Scientist: The binder covers a patch of a DUF4292 domain-containing protein where a helical surface meets a strand and nearby loops.

The target sequence is: MKRLVLPLLALLMVSGCSHRYYAEDLKSLSEADQGANTTVADDGTVTFTQGRLEISVRPMTDDELNRQFADYSSEGADSRNPYTFGNSTYFRSGETPQRFTVFRVSVSNYEYPKVYLDPTKVFITTSNGRKYYSLTLDMLEIYYRRYILGGSGGNAPGVDGIAYNVWNERDAILRRTLFADEQLFSAQERVGYLVFKPLSMDVDKLSVHVSDVVIRFDYQGDPAESIDIEMHFEREIGRIYPDGSRVASGS

The starting minibinder is: MEEEESEEEEEEMLQKLIKEALELRREGKLSREQEFYLFEFITFYIFGENDDEARKVLEKFKKAR

Backbone model:
Amino acid sequence: MKRLVLPLLALLMVSGCSHRYYAEDLKSLSEADQGANTTVADDGTVTFTQGRLEISVRPMTDDELNRQFADYSSEGADSRNPYTFGNSTYFRSGETPQRFTVFRVSVSNYEYPKVYLDPTKVFITTSNGRKYYSLTLDMLEIYYRRYILGGSGGNAPGVDGIAYNVWNERDAILRRTLFADEQLFSAQERVGYLVFKPLSMDVDKLSVHVSDVVIRFDYQGDPAESIDIEMHFEREIGRIYPDGSRVASGS
Amino acid sequence: MEEEESEEEEEEMLQKLIKEALELRREGKLSREQEFYLFEFITFYIFGENDDEARKVLEKFKKAR
Repeated sequence: MKRLVLPLLALLMVSGCSHRYYAEDLKSLSEADQGANTTVADDGTVTFTQGRLEISVRPMTDDELNRQFADYSSEGADSRNPYTFGNSTYFRSGETPQRFTVFRVSVSNYEYPKVYLDPTKVFITTSNGRKYYSLTLDMLEIYYRRYILGGSGGNAPGVDGIAYNVWNERDAILRRTLFADEQLFSAQERVGYLVFKPLSMDVDKLSVHVSDVVIRFDYQGDPAESIDIEMHFEREIGRIYPDGSRVASGS
Repeated sequence: MEEEESEEEEEEMLQKLIKEALELRREGKLSREQEFYLFEFITFYIFGENDDEARKVLEKFKKAR
């Protein structure tokens, strides 16, 4: 019955080749899966404690970031939120992709005369061997400048004032909310965001390394003692088939 | 594997290069051509997984005067 088998096989092959990938939001692993001196709060914040020094890391969702910057997130393709695409649905899937992988970091220093967390020394390692470093303000400013200049290499001025105003609004938010590259004295607290490239869709487990946090300086003001902190996160990844079904990787 | 270690080492070298290049830019020590390719590289680096285009632009940055 060659007639019926051939059309059916062709139809199945076309259907079987069509799929997309998904990744759910990051979640912290449980306290049992974290290192020493590390706790996990109900909202997923992972906190390392040494004496009265506390350092916390929480993965942010686009929904949370859009709510935090609600005035900047509701203009569709013109959304000005520097951490997300806002409520834009102009993407091929009809869904809004993740623009960046974002963590909220806080440092509360009631223990040492001075500490220094350098955001450029924070990095991600993944179970499948990838490594990501945080994006600096300079890099994010360049990213958004290329966006408004239409790919001219960043050397030509924008063609209209609306595009420049959007860049300025994004830059103002970034300068206010990125984790500051500054020393933190006793009885001070600091909160800010760390931004990473969107994680590859094949990343399901990762560790955030808050490395070389200086907790003591010598008499010349040079680093004398540092700590390294590691915090663990995961997410479900998998495939979405044309019928809408989801198949998790590893199921 | 070796692939996993090579990818981590490559990313570390890229971060050093990016930091050094951005510092030179802040000091006014990059030519206009170098600054153009640095900006183009950072754009490709951030937008994602087009490693071939990023590598091509990086080589242009290294050759620029």

How do they fit together?

Colleague: None of these binders has been made or tested, so structures and outcomes alike are computed. The binder's first helix runs from the target's Lys131 and Tyr133 toward Asp138. Its second lies across the target's Met139, Ile142 and Tyr143.

Scientist: The first trial is E8F+K19A+R26G+F47Y. What does it replace?

Colleague: In the first helix, Glu8 touches the target's Lys131, Lys19 grazes its Thr120, and Arg26 forms a salt bridge with its Asp138. Phe47, in the second, meets target Tyr143. The variant comes out behind the starting design in the prediction. Phe8 spreads over more of the target and Tyr47 keeps the old contact, but Ala19 and Gly26 make no lasting ones. Losing the salt bridge may contribute.

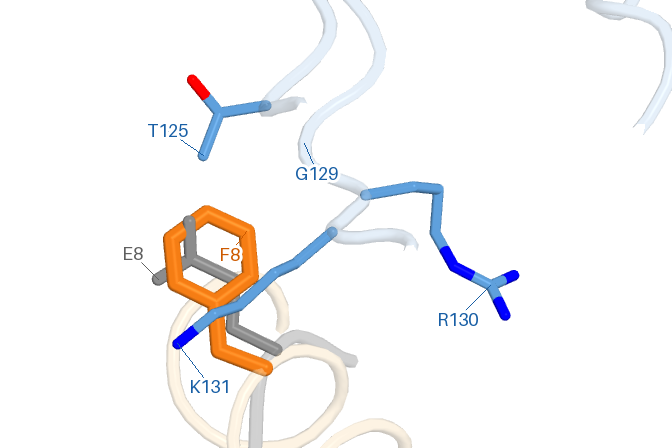
E8F beside target Thr125, Gly129, Arg130 and Lys131, with the old side chain gray, the new one orange and target residues blue. Each close-up shows one of several predicted models, with close polar atoms joined by dashes; the text goes by what most predictions agree on, which may be fewer bonds.

Scientist: What about I18L+L22M+R26I+F39M?

Colleague: Binder Ile18 rests on target Met139, Leu22 and Arg26 on target Asp138, and Phe39 on target Ile142. This is a poorer predicted binder. Both methionines reach additional target residues, but the salt bridge goes, the binder shifts, and contacts near its N-terminus are lost. No single mutation can be blamed.

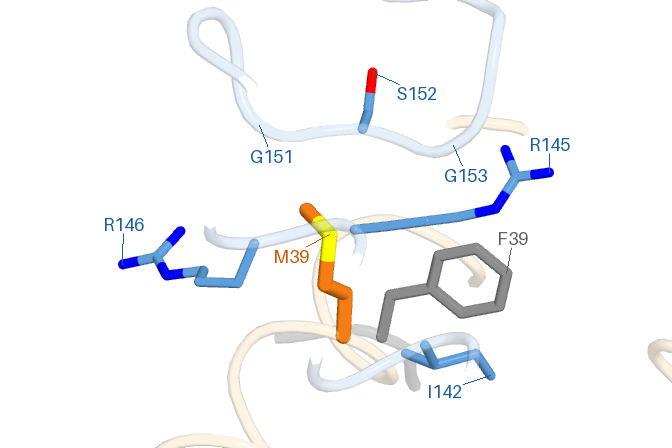
F39M with target Ile142, Arg145 and Arg146.

Scientist: And T43S, in the second helix?

Colleague: Thr43 leans against the target's Arg146. Serine is predicted to be tolerated, without a gain, so the starting design stays. It keeps that contact, suggesting that threonine's methyl group matters little.

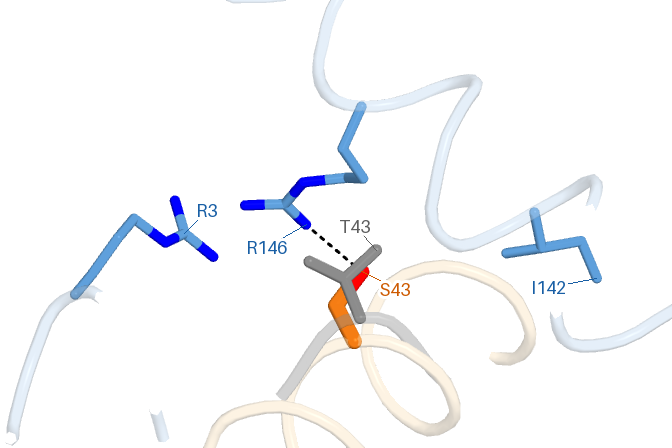
T43S near target Ile142 and Arg146.

Scientist: What happens with E11L+Y45Q?

Colleague: Glu11, in the first helix, touches target Lys131 and Tyr133. Tyr45, in the second, contacts target Met139 and Lys197, with a backbone hydrogen bond to the latter. The pair is expected to hurt badly. The binder can no longer be placed reliably, so there are no new contacts to interpret, and either mutation could be responsible.

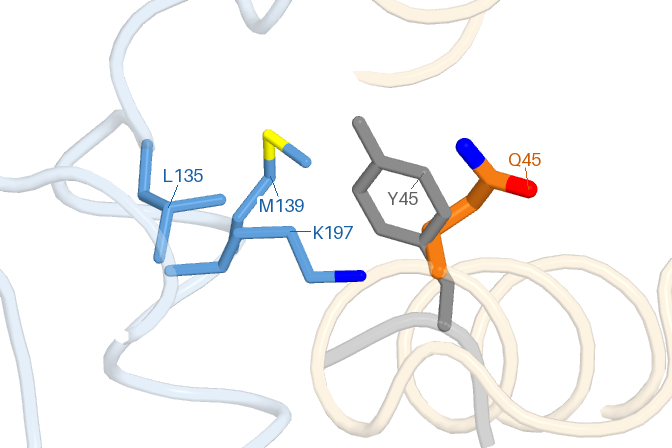
Y45Q with target Leu135, Met139 and Lys197.

Scientist: How does E7D+F39W+Y45R+G48V fare?

Colleague: Binder Glu7 pairs with target Arg130, Phe39 covers target Ile142, and Tyr45 meets target Met139 and Lys197. The binder's loop residue Gly48 has no stable partner. The modelled interaction gets much weaker, with no dependable arrangement. A polar side chain again replaces the ring at 45, a possible cause that this trial cannot isolate.

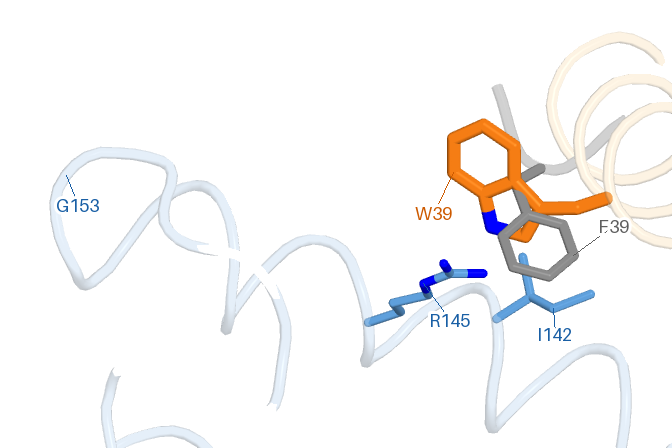
F39W near target Ile142, Arg145 and Gly153.

Scientist: What does I42K do alone?

Colleague: Ile42, in the second helix, sits against the target's Met139 and Ile142. Lysine is predicted to be very damaging. No trustworthy placement emerges, probably because burying a charge against two nonpolar side chains is costly.

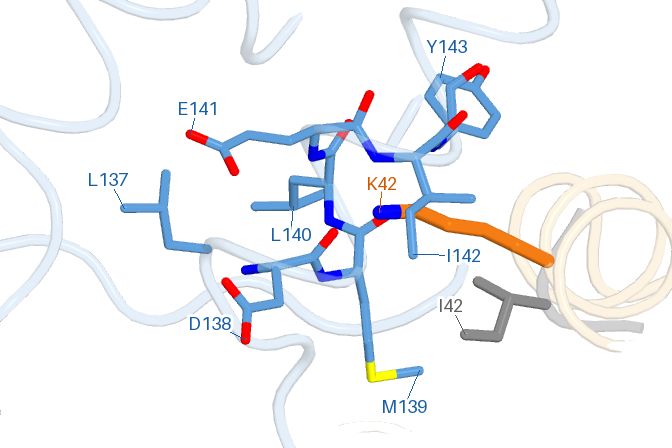
I42K laid onto the earlier design's pose, near target Met139 and Ile142.

Scientist: And F36Y+F39W+I42M+I46V, all in that helix?

Colleague: Phe36 has no regular contact. Binder Phe39 touches target Ile142, Ile42 spans target Met139 and Ile142, and Ile46 meets target Leu135, Met139 and Tyr143. The combination comes out behind in the prediction. Tyr36 stays unengaged, Trp39 reaches further and Met42 keeps both partners, while Val46 trades target Leu135 and Met139 for Phe100. The shorter valine may fill this patch less well, though the binder's Arg26 also loses its salt bridge.

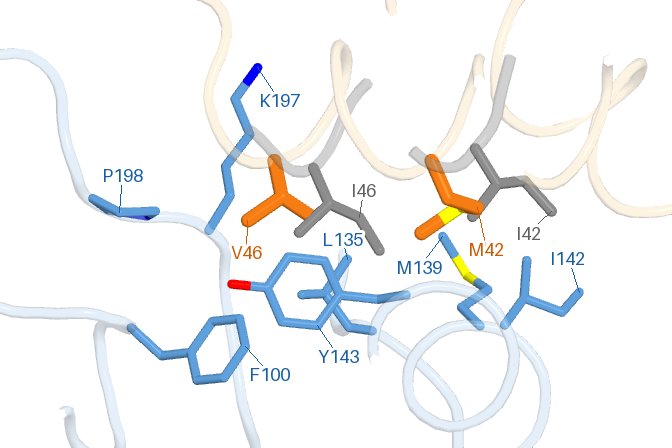
I46V and I42M among target Phe100, Leu135, Met139, Ile142 and Tyr143.

Scientist: What about Q15Y, in the first helix?

Colleague: Gln15 lies against the target's Tyr133. The modelled interaction gets much stronger, making this the best design so far. Tyr15 keeps that contact, adds target Thr120 and hydrogen-bonds to the backbone of target Ser134. The likely benefit is a broad, rigid ring for packing combined with a hydroxyl for hydrogen bonding.

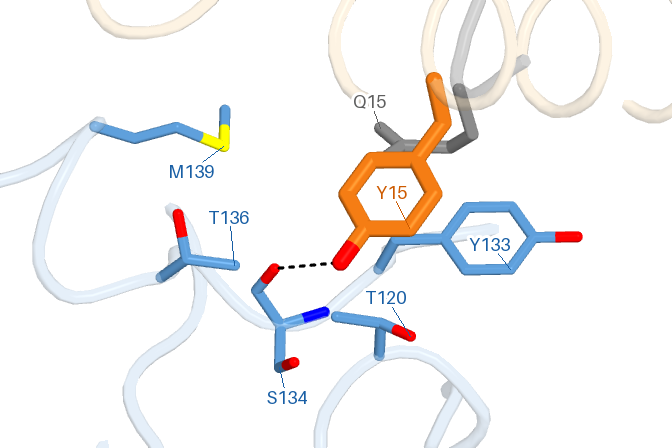
Q15Y with target Thr120, Tyr133 and Ser134.

Scientist: With Tyr15 carried forward, what does I42D+F47Y do?

Colleague: Ile42 still contacts target Met139 and Ile142, while Phe47 here touches target Tyr143 and Arg146. The result is a far poorer predicted binder, whose position is uncertain. Charge at 42 is the likelier culprit, given the lysine result, although Tyr47 is not examined alone.

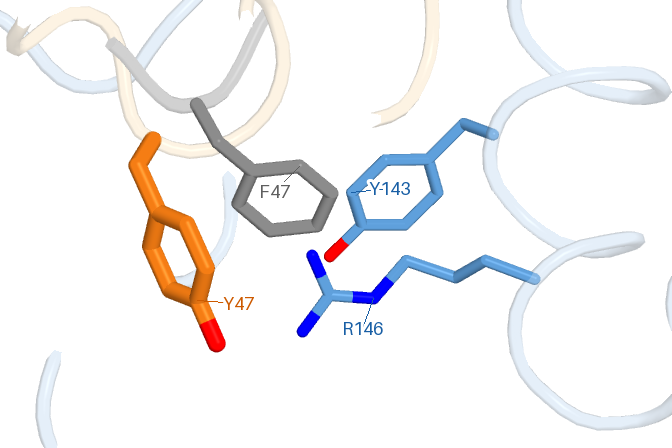
F47Y laid onto the earlier design's pose, beside target Tyr143 and Arg146.

Scientist: And Y15W+L22W?

Colleague: Tyr15 engages target Thr120, Tyr133 and Ser134, and Leu22 touches target Asp138. Together the tryptophans are expected to hurt greatly. No reliable complex emerges. Their bulk may not fit, and tryptophan lacks tyrosine's hydroxyl, but these effects cannot be separated.

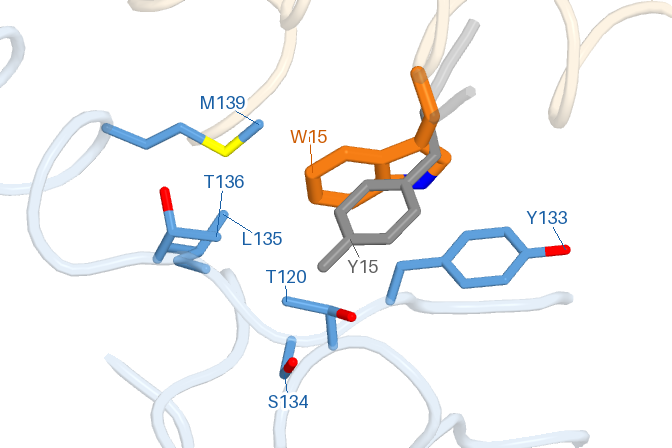
Y15W near target Thr120, Tyr133 and Ser134.

Scientist: What about E4D, in the binder's opening loop?

Colleague: Glu4 rests on the target's Asn128 and Gly129. The prediction is essentially unchanged, and the mutation is not kept. The shorter aspartate only brushes those residues, so these contacts probably contribute little.

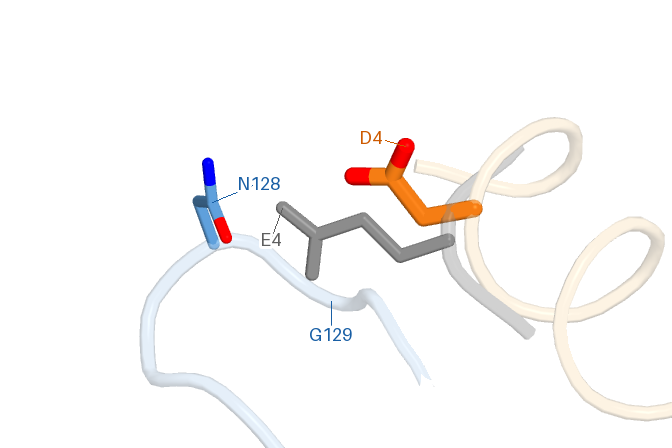
E4D beside target Asn128 and Gly129.

Scientist: Y45F removes just a hydroxyl. What follows?

Colleague: Tyr45 touches target Met139 and has a backbone hydrogen bond to target Lys197. With phenylalanine, the modelled interaction gets weaker. Both contacts survive, but binder Glu11 loses touch with target Lys131 and Tyr133. The local contacts do not explain the decline.

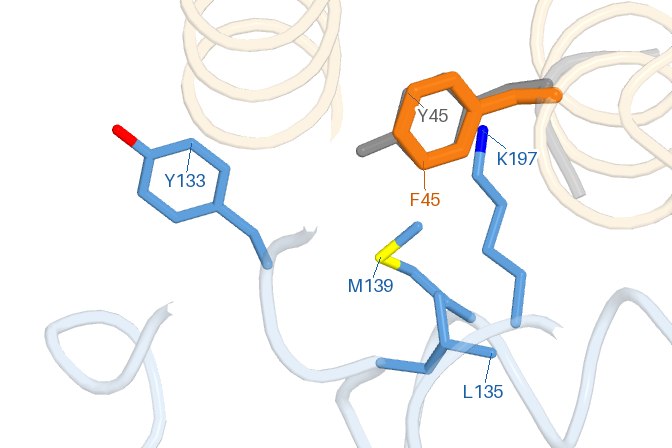
Y45F with target Tyr133, Leu135, Met139 and Lys197.

Scientist: How does E8A+K19L fare?

Colleague: In the first helix, Glu8 contacts target Gly129 and Lys131, and Lys19 touches and hydrogen-bonds to target Thr120. The pair is predicted to be advantageous and joins the best design so far. Ala8 only skims the old partners, while Leu19 lies against Thr120 without the hydrogen bond. Leucine may suit that threonine's methyl group, and both new residues favor helices, but neither can take the credit alone.

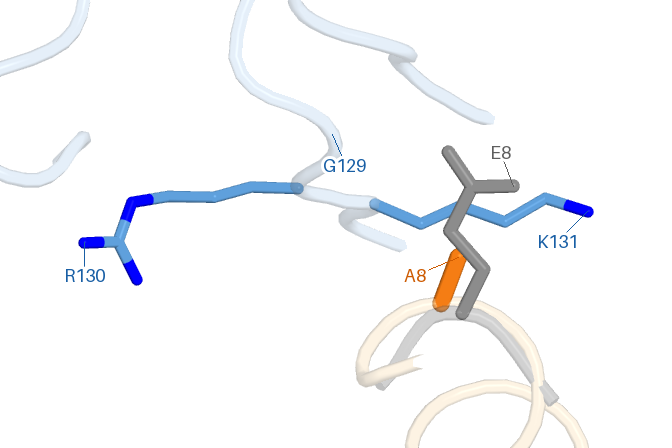
E8A near target Gly129, Arg130 and Lys131.

Scientist: On that background, what does I42E do?

Colleague: Ile42 again lies against target Met139 and Ile142. The variant comes out far behind in the prediction. Glu42 reaches both, but binder Tyr45 no longer nestles against target Met139 and Lys197. Touching the same residues seems insufficient when a charge replaces a hydrocarbon.

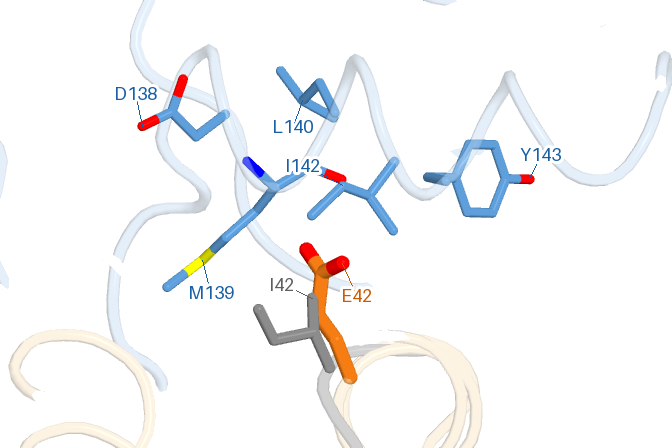
I42E with target Asp138, Met139 and Ile142.

Scientist: And the charge reversal E23K?

Colleague: Glu23, in the first helix, has no persistent target contact. The variant comes out level in the prediction and is not adopted. Lys23 finds no partner either, which probably explains the indifference.

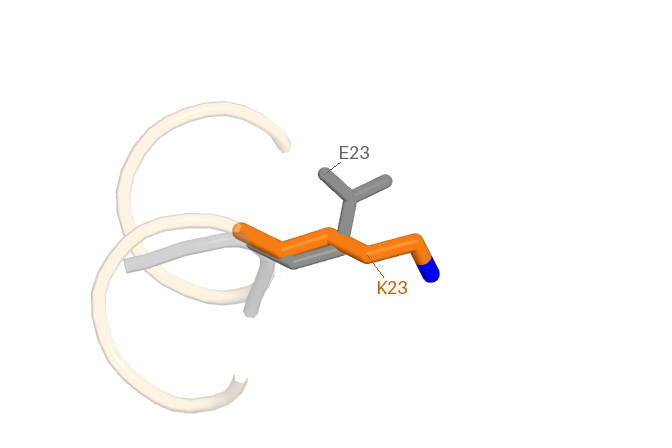
E23K, with no target residue close enough to draw.

Scientist: What happens with E10K+F41T+Y45F+F47T?

Colleague: Binder Glu10 and Phe41 make no lasting target contacts. Tyr45 meets target Met139 and Lys197, and Phe47 touches target Tyr143 and Tyr147. The set is expected to help and becomes the best design so far. Lys10 and Thr41 remain unengaged, Phe45 rests on target Leu135 while keeping its backbone bond, and Thr47 retains target Tyr143. Binder Gly48 gains a backbone hydrogen bond to target Lys197, and binder Tyr15 and Leu22 now reach target Met139. This adjusted fit may outweigh the salt bridges lost by binder Glu7 and Glu11. Since Y45F alone is unfavorable in the earlier design, the gain cannot simply be assigned to it.

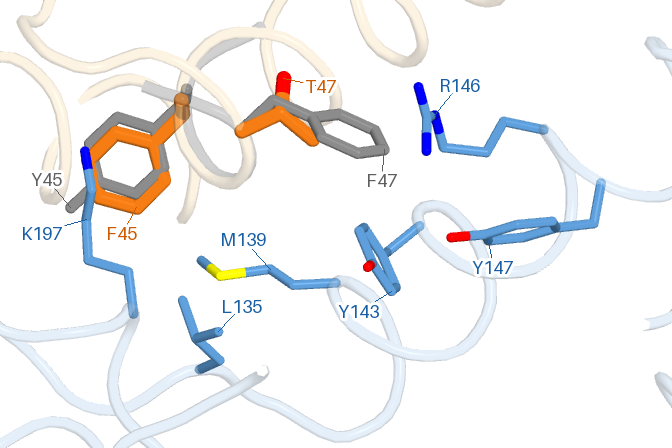
Y45F and F47T with target Leu135, Met139, Tyr143, Tyr147 and Lys197.

Scientist: From there, what about F45N?

Colleague: Phe45 contacts target Leu135 and bonds through its backbone to target Lys197. Asparagine is predicted to be severely damaging. The binder has no convincing placement, suggesting that a small polar side chain cannot replace the ring, even though the backbone groups remain available.

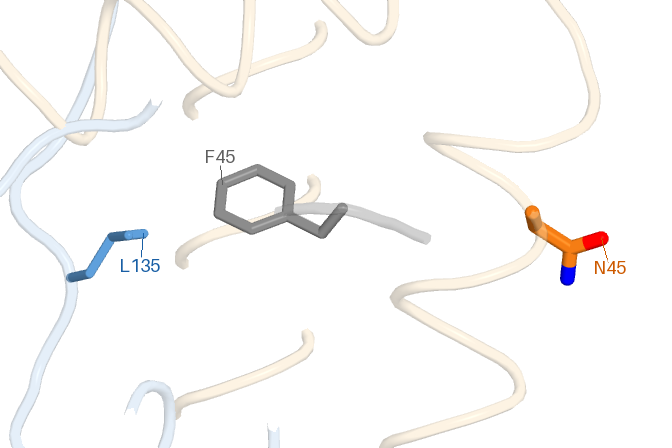
F45N laid onto the earlier design's pose, beside target Leu135.

Scientist: And K16H, in the first helix?

Colleague: Lys16 has no consistent target partner. The modelled interaction stays about the same, so lysine remains. His16 touches the target's Tyr133, but that extra contact apparently adds little.

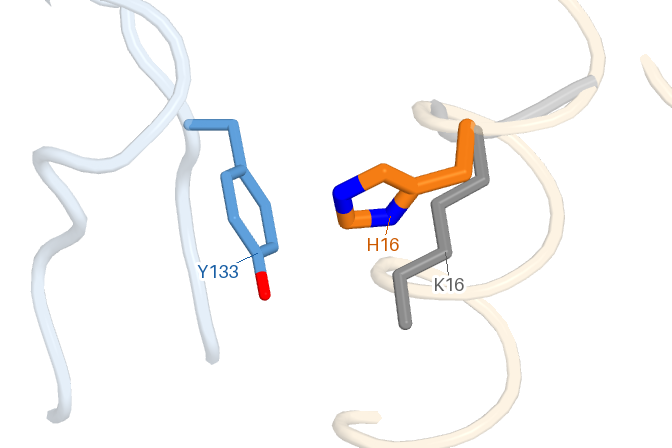
K16H beside target Tyr133.

Scientist: Which design is best overall?

Colleague: The one carrying E8A+E10K+Q15Y+K19L+F41T+Y45F+F47T. It is a far better predicted binder than the start, with a confidently modelled interface.

Its sequence is: MEEEESEAEKEEMLYKLILEALELRREGKLSREQEFYLFETITFFITGENDDEARKVLEKFKKAR

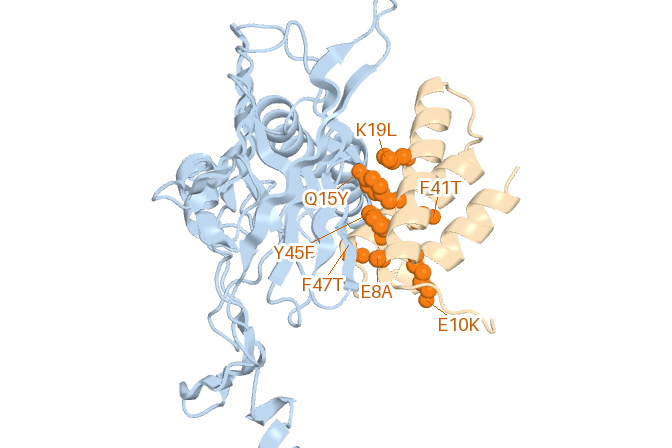
The whole final complex, with the target pale blue, the binder pale orange and side chains that differ from the start as orange spheres.

Scientist: So what does this target want from a binder?

Colleague: The predictions favor nonpolar cover over the target's Leu135, Met139, Ile142 and Tyr143, supplied by binder Ile42 and Ile46, with Ile18, Leu22 and Phe39 alongside. They favor an aromatic ring at binder position 45, tyrosine or phenylalanine depending on the accompanying mutations, with backbone hydrogen bonding to target Lys197. The clearest single gain is tyrosine at binder position 15, meeting target Thr120, Tyr133 and the Ser134 backbone.

Binder Ala8 and Leu19 are favored as a pair. The salt bridge from binder Arg26 to target Asp138 looks worth keeping, though it is only ever lost alongside other changes. The mutations tried at binder positions 4, 16, 23 and 43 make little difference. Above all, the predictions argue against a charge at 42, a small polar residue at 45, and tryptophans at 15 and 22 together.